The binder covers a largely hydrophobic patch on a bacterial DUF3168 domain-containing protein, where helices lie against strands and polar residues line the rim.

Target: MSYRNQSESAMAAYLQEKVGVPVLVGLRDEVKSMPCVVVSFVSAQENPPDTGNMDIQMQIMVQSQIDEEGAPGALDVHEATVSEIDTALGSELLPSINQAGDSFHYFGKQEQSGPDRELQDMVVSEMFTITFAAALGDF

The starting design is a 69-residue, three-helix minibinder: SMSDEEVIEELKRLIRENPDSRIFIFFNLIFVLDAIRRKNKGEISEEEARRKIEKIMDSVKAEILAANN

Here is the predicted structure of the unmutated complex.
């Protein structure tokens, strides 16, 4: 399976347990209703080169329709969903990854960008950008 | 049953042995570490963490089987 399929399916499954709206996989799933969460793979590259260690970048987007065609209270659900994603990534998952404990000697750190809000055509989108520093060395 | 360290080492072994699924396994290793951390902080019970980890390990094994068949 591609890096895209592997990362998107794993993260989408994780986030679906954290939010009450549909979690969709990037370009493969059609957006059938909003609010929704869209999980997208961005890139994977070795860093440093030739080490087997990978920087994996992903984007998590919350999308909502806020005009008359959107559900009543859609903005409230949108803001709640953004908060749930922020908690799941920043308060739960990120500290777990970045805490290098004696019992769990493994891999690098996770980075998270805050949400970026953009309004176009009565749809609001909030974006999280996450980089996983994965110590996947060859043995 | 496996200790926390044994689960982590098994997942690392599976990453080495299954290069076509290593990213999927890596993300699930992260989810195991999250369950362990929350258990050690008392945010979830040992039984709840065990159930989460077992579900994750079953998912990883199913993915590896599907990728190899």
């Amino acid at each position: 399976m591609s890096y895209r399929n592997q990362s998107e399916s794993a993260m989408a499954a994780y986030l679906q347990e954290k939010v009450g709206v549909p979690v969709l996989v990037g370009l493969r799933d059609e957006v059938k209703s909003m609010p929704c969460v869209v999980v997208s793979f961005v890139s994977a590259q070795e860093n440093p080169p030739d080490t087997g260690n990978m920087d994996i970048q992903m984007q998590i987007m919350v999308q909502s329709q806020i005009d008359e065609e959107g559900a009543p209270g859609a903005l409230d659900v949108h803001e709640a969903t953004v908060s749930e994603i922020d908690t799941a990534l920043g308060s739960e998952l990120l500290p777990s990854i970045n805490q290098a404990g004696d019992s769990f000697h493994y891999f690098g750190k996770q980075e998270q960008s805050g949400p970026d809000r953009e309004l176009q055509d009565m749809v609001v989108s909030e974006m999280f950008t996450i980089t996983f520093a994965a110590a996947l060395g060859d043995f | 049953s496996m200790s926390d360290e044994e689960v982590i080492e098994e997942l690392k072994r599976l990453i080495r042995e299954n290069p076509d699924s290593r990213i999927f396994i890596f993300f699930n290793l992260i989810f195991v570490l999250d369950a362990i951390r929350r258990k050690n902080k008392g945010e979830i019970s040992e039984e709840e963490a065990r159930r989460k980890i077992e579900k994750i390990m079953d998912s990883v094994k199913a993915e590896i089987l599907a990728a190899n068949n």

All structures and outcomes here are computed predictions, and real binding may differ. Each round mutates the reference, the best design so far, which changes only when a variant outranks it. Mutated positions always belong to the binder, and the residues they touch to the target.

Round 1 makes D20V/N40W. D20, in the loop before helix 2, forms a backbone hydrogen bond with target Q6, while N40 has no lasting contact. The variant ranks far worse and cannot be placed reliably on the target. Valine may distort the loop, although the bulky tryptophan could also be responsible.

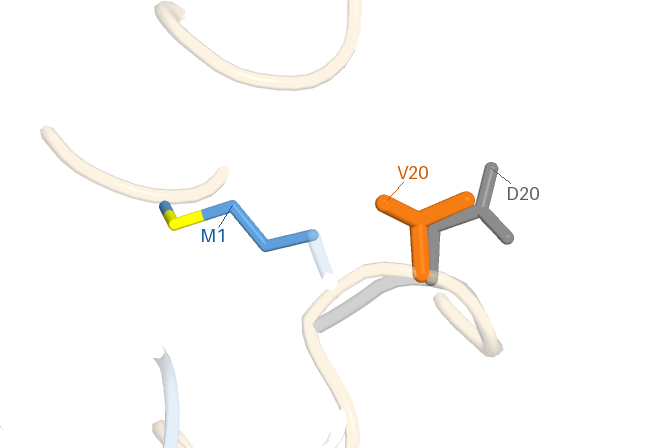
D20V is shown with target M1, with the old side chain gray, the new one orange and the target blue. Only one of the repeated predictions is pictured each time, with dashes for its possible hydrogen bonds; some don't hold up in repeat predictions, and the text doesn't count them.

Round 2 tries F31W/K55Y. F31 on helix 2 rests against target A10, Y14 and L93, and K55 on helix 3 forms a salt bridge with E17. Predicted affinity decreases sharply, and no dependable binding mode emerges. Tryptophan may crowd its site, and tyrosine cannot replace the charge pair.

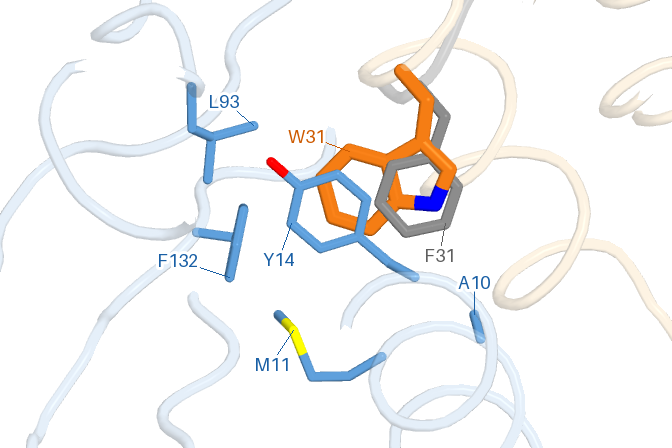
F31W is shown among target A10, M11, Y14 and L93.

In round 3, R16N/L29I changes a helix 1 arginine lying against target F139 and a helix 2 leucine without a steady partner. The pair scores far below the reference, with uncertain placement. Asparagine may fall short of F139, and beta-branched isoleucine may disturb the binder's own packing.

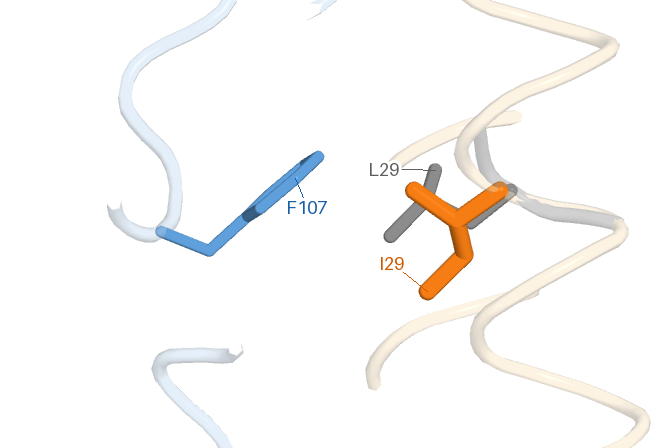
L29I appears with target F107.

Round 4 introduces I30L/R38N on helix 2. I30 touches target L93, I97 and F132, while R38 pairs with E92 but lies near the positive K18. This variant is predicted to bind more tightly and becomes the reference. L30 keeps I97 and F132, N38 only grazes E92, and binder D34 gains a hydrogen bond to Y14 and a salt bridge to K18, although binder K52 now approaches K18. Either a better hydrophobic fit or the rearranged charges could explain the gain.

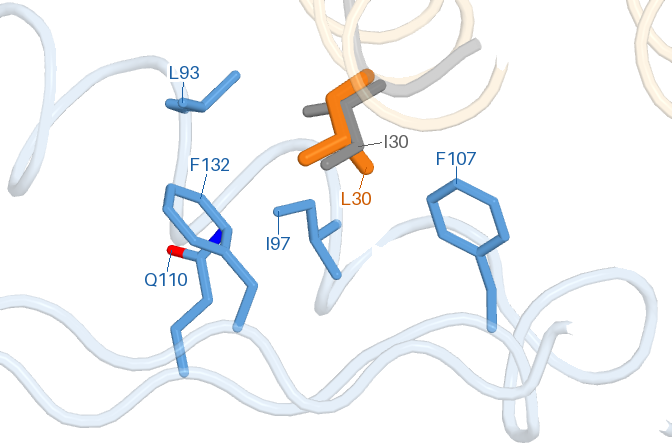
I30L is shown with target L93, I97 and F132.

Round 5 tests K12N/F27Y. K12 leans on target F139, and F27, on helix 2, nestles among S7, A10, M11, I56, M58 and F132. The change is predicted to be very harmful, leaving the complex poorly defined. Burying a hydroxyl in this mostly nonpolar pocket is a plausible cause.

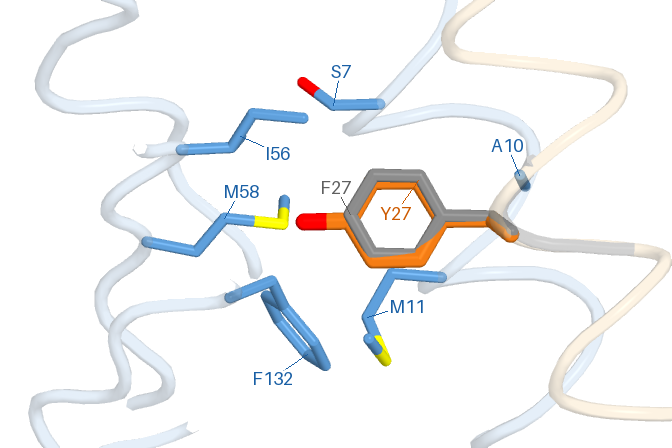
F27Y is shown among target M11, I56, M58 and F132.

Round 6 makes L29Q/L30A. In the reference, L29 reaches target F104 and F139, and L30 meets I97 and F132. The variant ranks far worse. Its contacts are unreliable, but both substitutions remove hydrophobic surface that probably helps seat the helix.

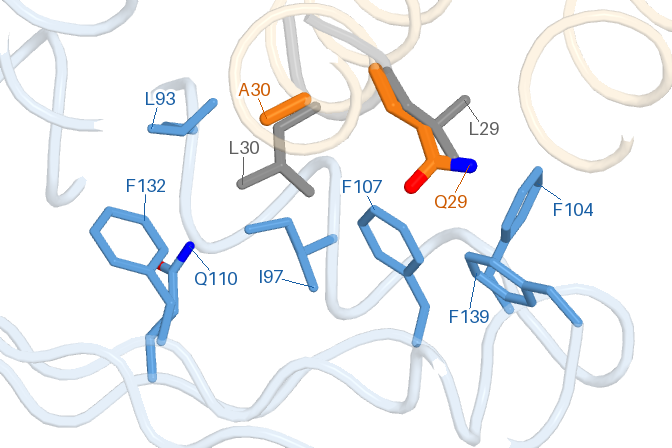
L29Q/L30A appears with target I97, F104, F132 and F139.

Round 7 brings I15L/R22F. I15 on helix 1 contacts target L136 and F139, while R22, at the start of helix 2, hydrogen-bonds to Y3 and touches L136. Binding is predicted to be much weaker, with no settled orientation. Phenylalanine cannot make that hydrogen bond, and leucine may pack differently.

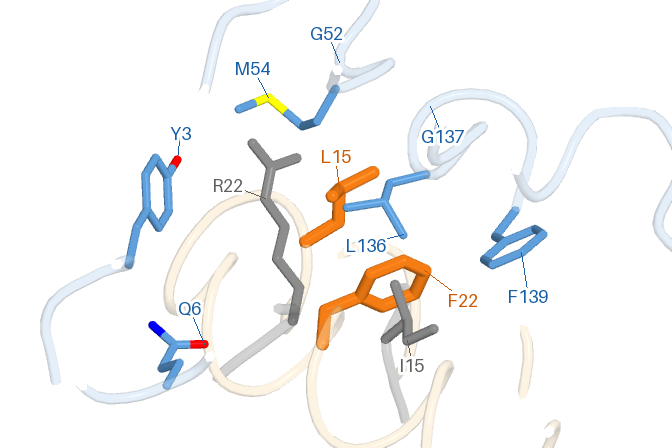
I15L/R22F is drawn with target Y3, L136 and F139.

Round 8, R22T/F31Y, alters the same arginine and the ring facing target A10, Y14 and L93. It scores far below the reference and gives no trustworthy interface. Threonine is probably too short to reach Y3, and the tyrosine hydroxyl may fit poorly.

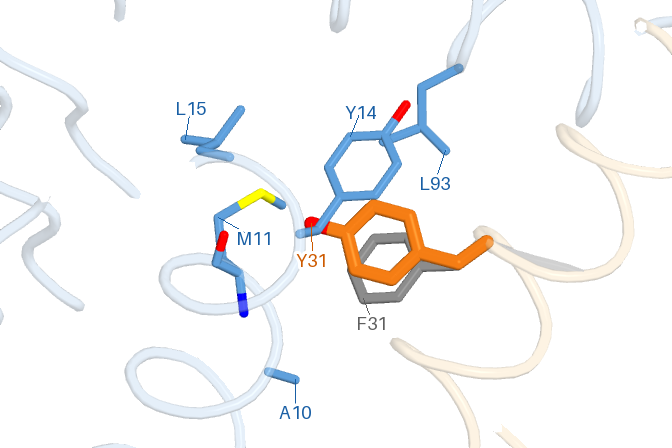
F31Y is shown among target A10, Y14 and L93.

In round 9, R22S/F27V replaces the partner of target Y3 and the ring in the pocket around M11 and F132. Predicted affinity decreases steeply, and the binder's position is unclear. Valine would probably leave much of the pocket empty, on top of any cost of losing arginine.

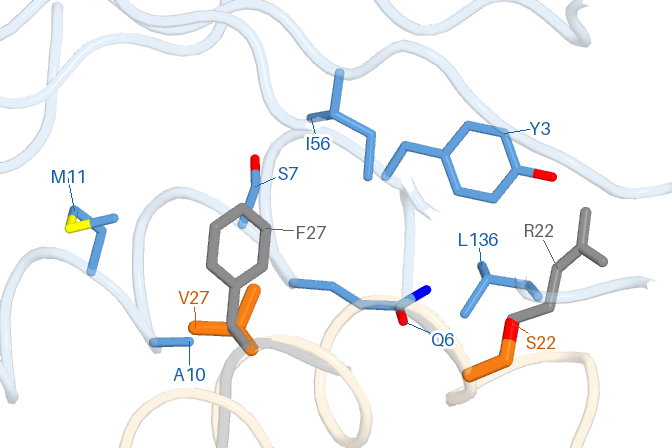
R22S/F27V appears with target Y3, M11, I56 and L136.

Round 10 tries R22K/F26L. Near the contacts of R22 with target Y3 and L136, F26 covers I56, F132, A134 and L136. The variant ranks far worse. K22 keeps both neighbours but loses the hydrogen bond, L26 touches only F107 and L136, and binder I15, L29 and D34 also lose contacts. Even conservative substitutions appear able to loosen the surrounding fit.

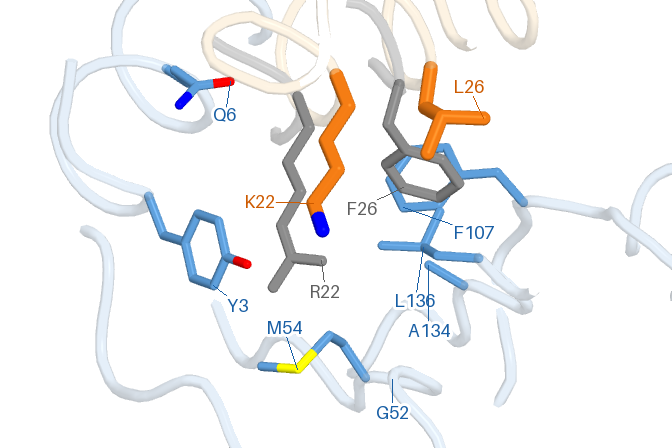
R22K/F26L is shown with target Y3, F107, A134 and L136.

Round 11 makes L33M/D34S, further along helix 2. L33 touches target A100 and F104. D34 hydrogen-bonds to Y14 and S96 and pairs with K18, but sits against the negative E92. Predicted affinity increases, and both mutations are carried forward. M33 lies along S96, Q99 and A100, and S34 hydrogen-bonds to the backbone of E92. Relief of charge repulsion may outweigh the lost bonds, though methionine could also contribute.

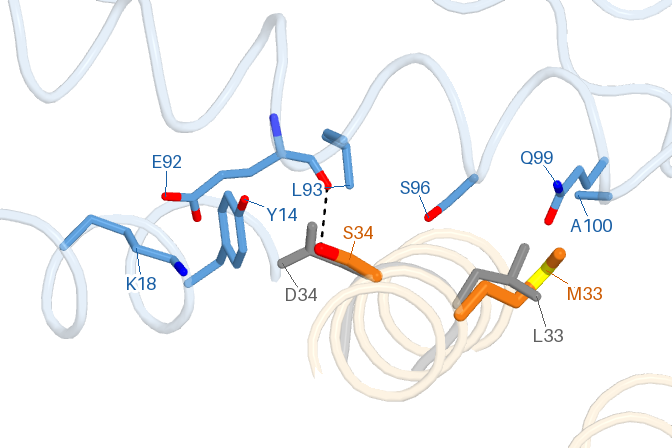
L33M/D34S is drawn with target E92, S96, Q99 and A100.

Round 12 tests F31L/R37M. F31 still meets target A10, Y14 and L93, while R37 rests on P95 and hydrogen-bonds to the S91 backbone. The pair is predicted to be very harmful, and its placement is doubtful. Leucine may underfill the aromatic site, and methionine's side chain cannot donate that bond.

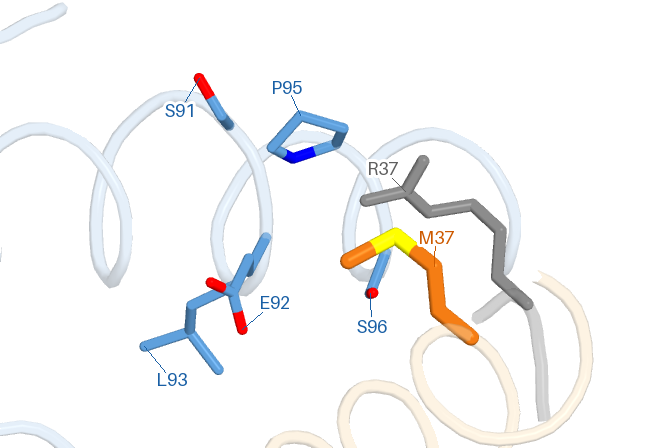
R37M appears with target S91, P95 and S96.

Round 13, F27L/F31E, exchanges both rings that touch target A10, one also facing F132 and the other Y14. The result scores far below the reference, without a credible complex. Shrinking one hydrophobic side chain and burying a charge beside it are both likely costs.

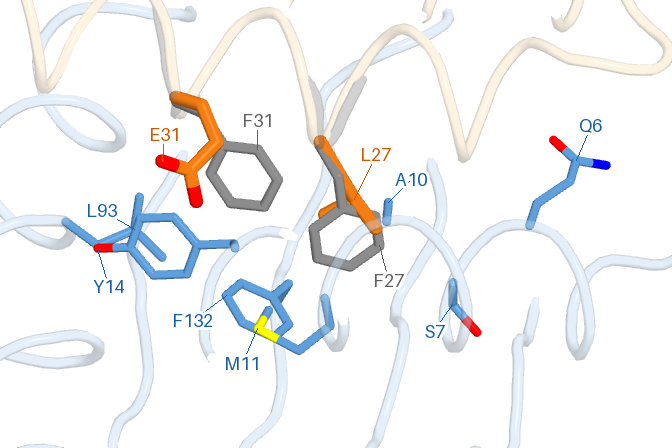
F27L/F31E is shown among target A10, M11, Y14 and F132.

Round 14 introduces I23K/M33F. I23 fits among target Y3, Q6, S7 and I56, with a backbone hydrogen bond to Q6, and M33 touches S96, Q99 and A100. The variant is predicted to bind much more weakly. Its contacts cannot be read reliably, but lysine's charge probably suits the enclosed site poorly.

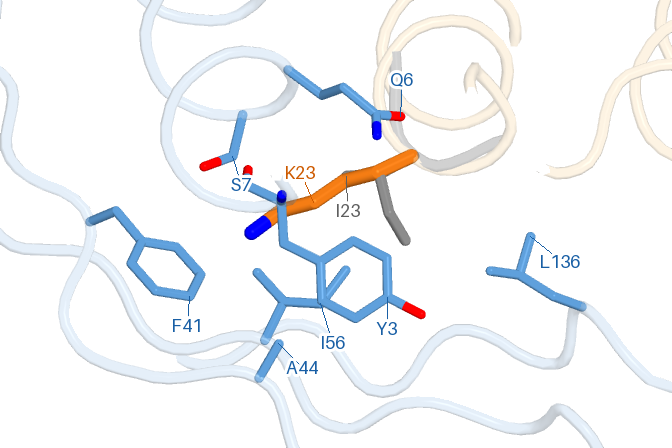
I23K is drawn with target Y3, Q6, S7 and I56.

Round 15 makes S21V/N38R, restoring the original arginine. Loop residue S21 only brushes target Q6, and N38 now has no stable partner. The variant ranks better and becomes the reference. V21 still hardly meets Q6, while R38 regains its salt bridge with E92, again near K18. That bridge may be worth more with binder D34 gone, or valine may help the loop in a way the contacts do not reveal.

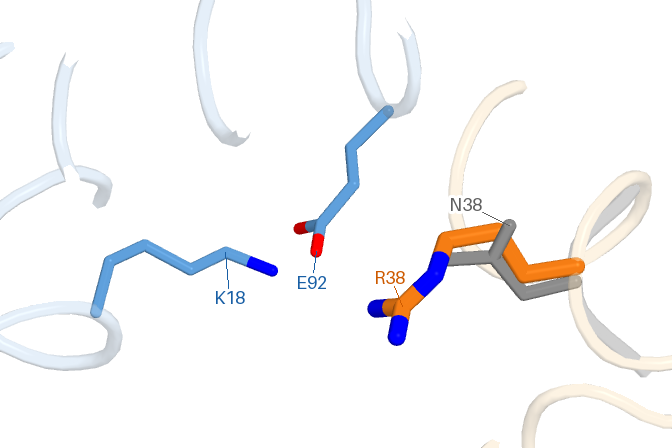
N38R is shown with target K18 and E92.

Round 16 tries L29S/M33Y, where L29 now touches target F139 and M33 touches Q99. The pair is predicted to be harmless, scoring about level with the reference, and is not kept. S29 skims F104, while Y33 contacts S96 and A100 and hydrogen-bonds to the A100 backbone. These positions may be tolerant, or a gain may offset a loss.

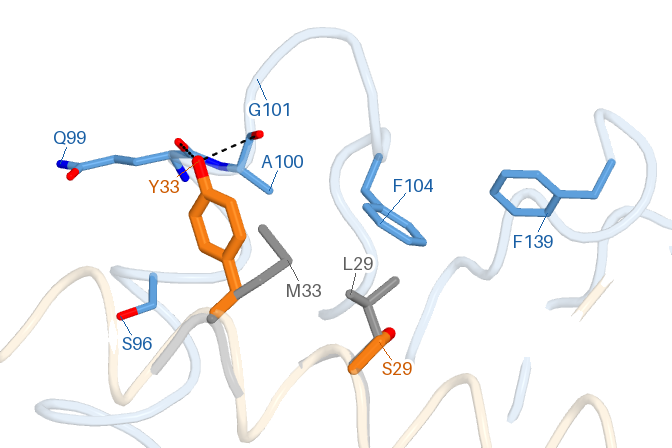
L29S/M33Y appears with target S96, A100, F104 and F139.

In round 17, D20T/I23S changes two residues with backbone hydrogen bonds to target Q6, of which I23 also meets Y3, S7 and I56. Predicted affinity decreases greatly, and no clear arrangement remains. Serine probably underfills the site, and threonine may reshape the loop.

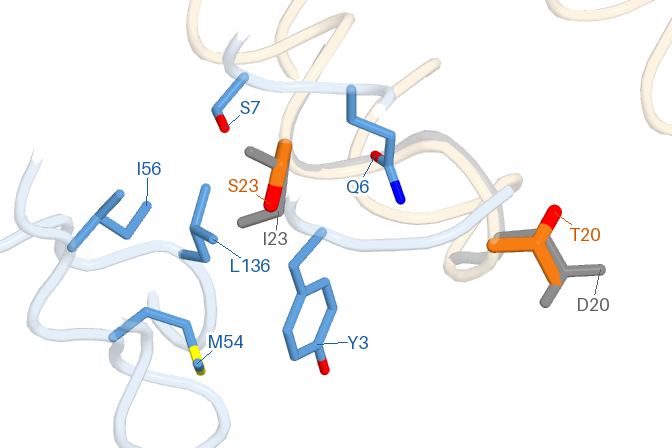
D20T/I23S is drawn with target Y3, Q6, S7 and I56.

Round 18 tests I23F/F24E. Both residues bond to target Q6 through their backbones, and F24 also lies over Q6, S9 and A10. The variant ranks far worse, with an unresolved interface. Phenylalanine may be too large at 23, and glutamate gives up aromatic packing at 24.

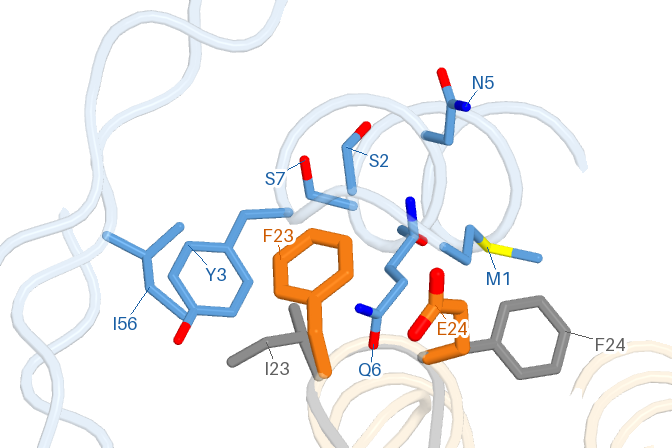
I23F/F24E is shown with target Y3, Q6, S7 and I56.

The best design overall comes from round 15 and carries S21V/I30L/L33M/D34S, with R38 back as it began. It scores far above the start, and its interface is predicted with confidence.

Final design: SMSDEEVIEELKRLIRENPDVRIFIFFNLLFVMSAIRRKNKGEISEEEARRKIEKIMDSVKAEILAANN

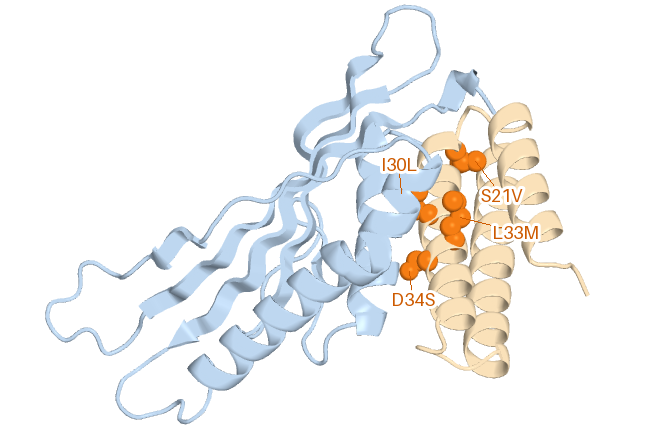
The whole final complex is shown with the target pale blue, the binder pale orange and side chains that differ from the start as orange spheres.

The predictions favor a binder that lays the hydrophobic face of helix 2 into this target: isoleucine at 23, phenylalanines at 24, 26, 27 and 31, and leucine at 30. Around that core, they favor backbone hydrogen bonds from binder 20 and 22–24 to target Q6, and helix 1 packing against target L136 and F139. At the rim, they favor arginines at 22, 37 and 38, a small neutral hydrogen-bonding residue at 34 beside target E92, and positive helix 3 residues facing target E17. Positions 29 and 33 appear to allow some variation.

Because mutations came in pairs, these individual preferences remain inferences. They argue against putting charges or hydroxyls into the core, shrinking or enlarging its side chains, and replacing binder D20 or R22.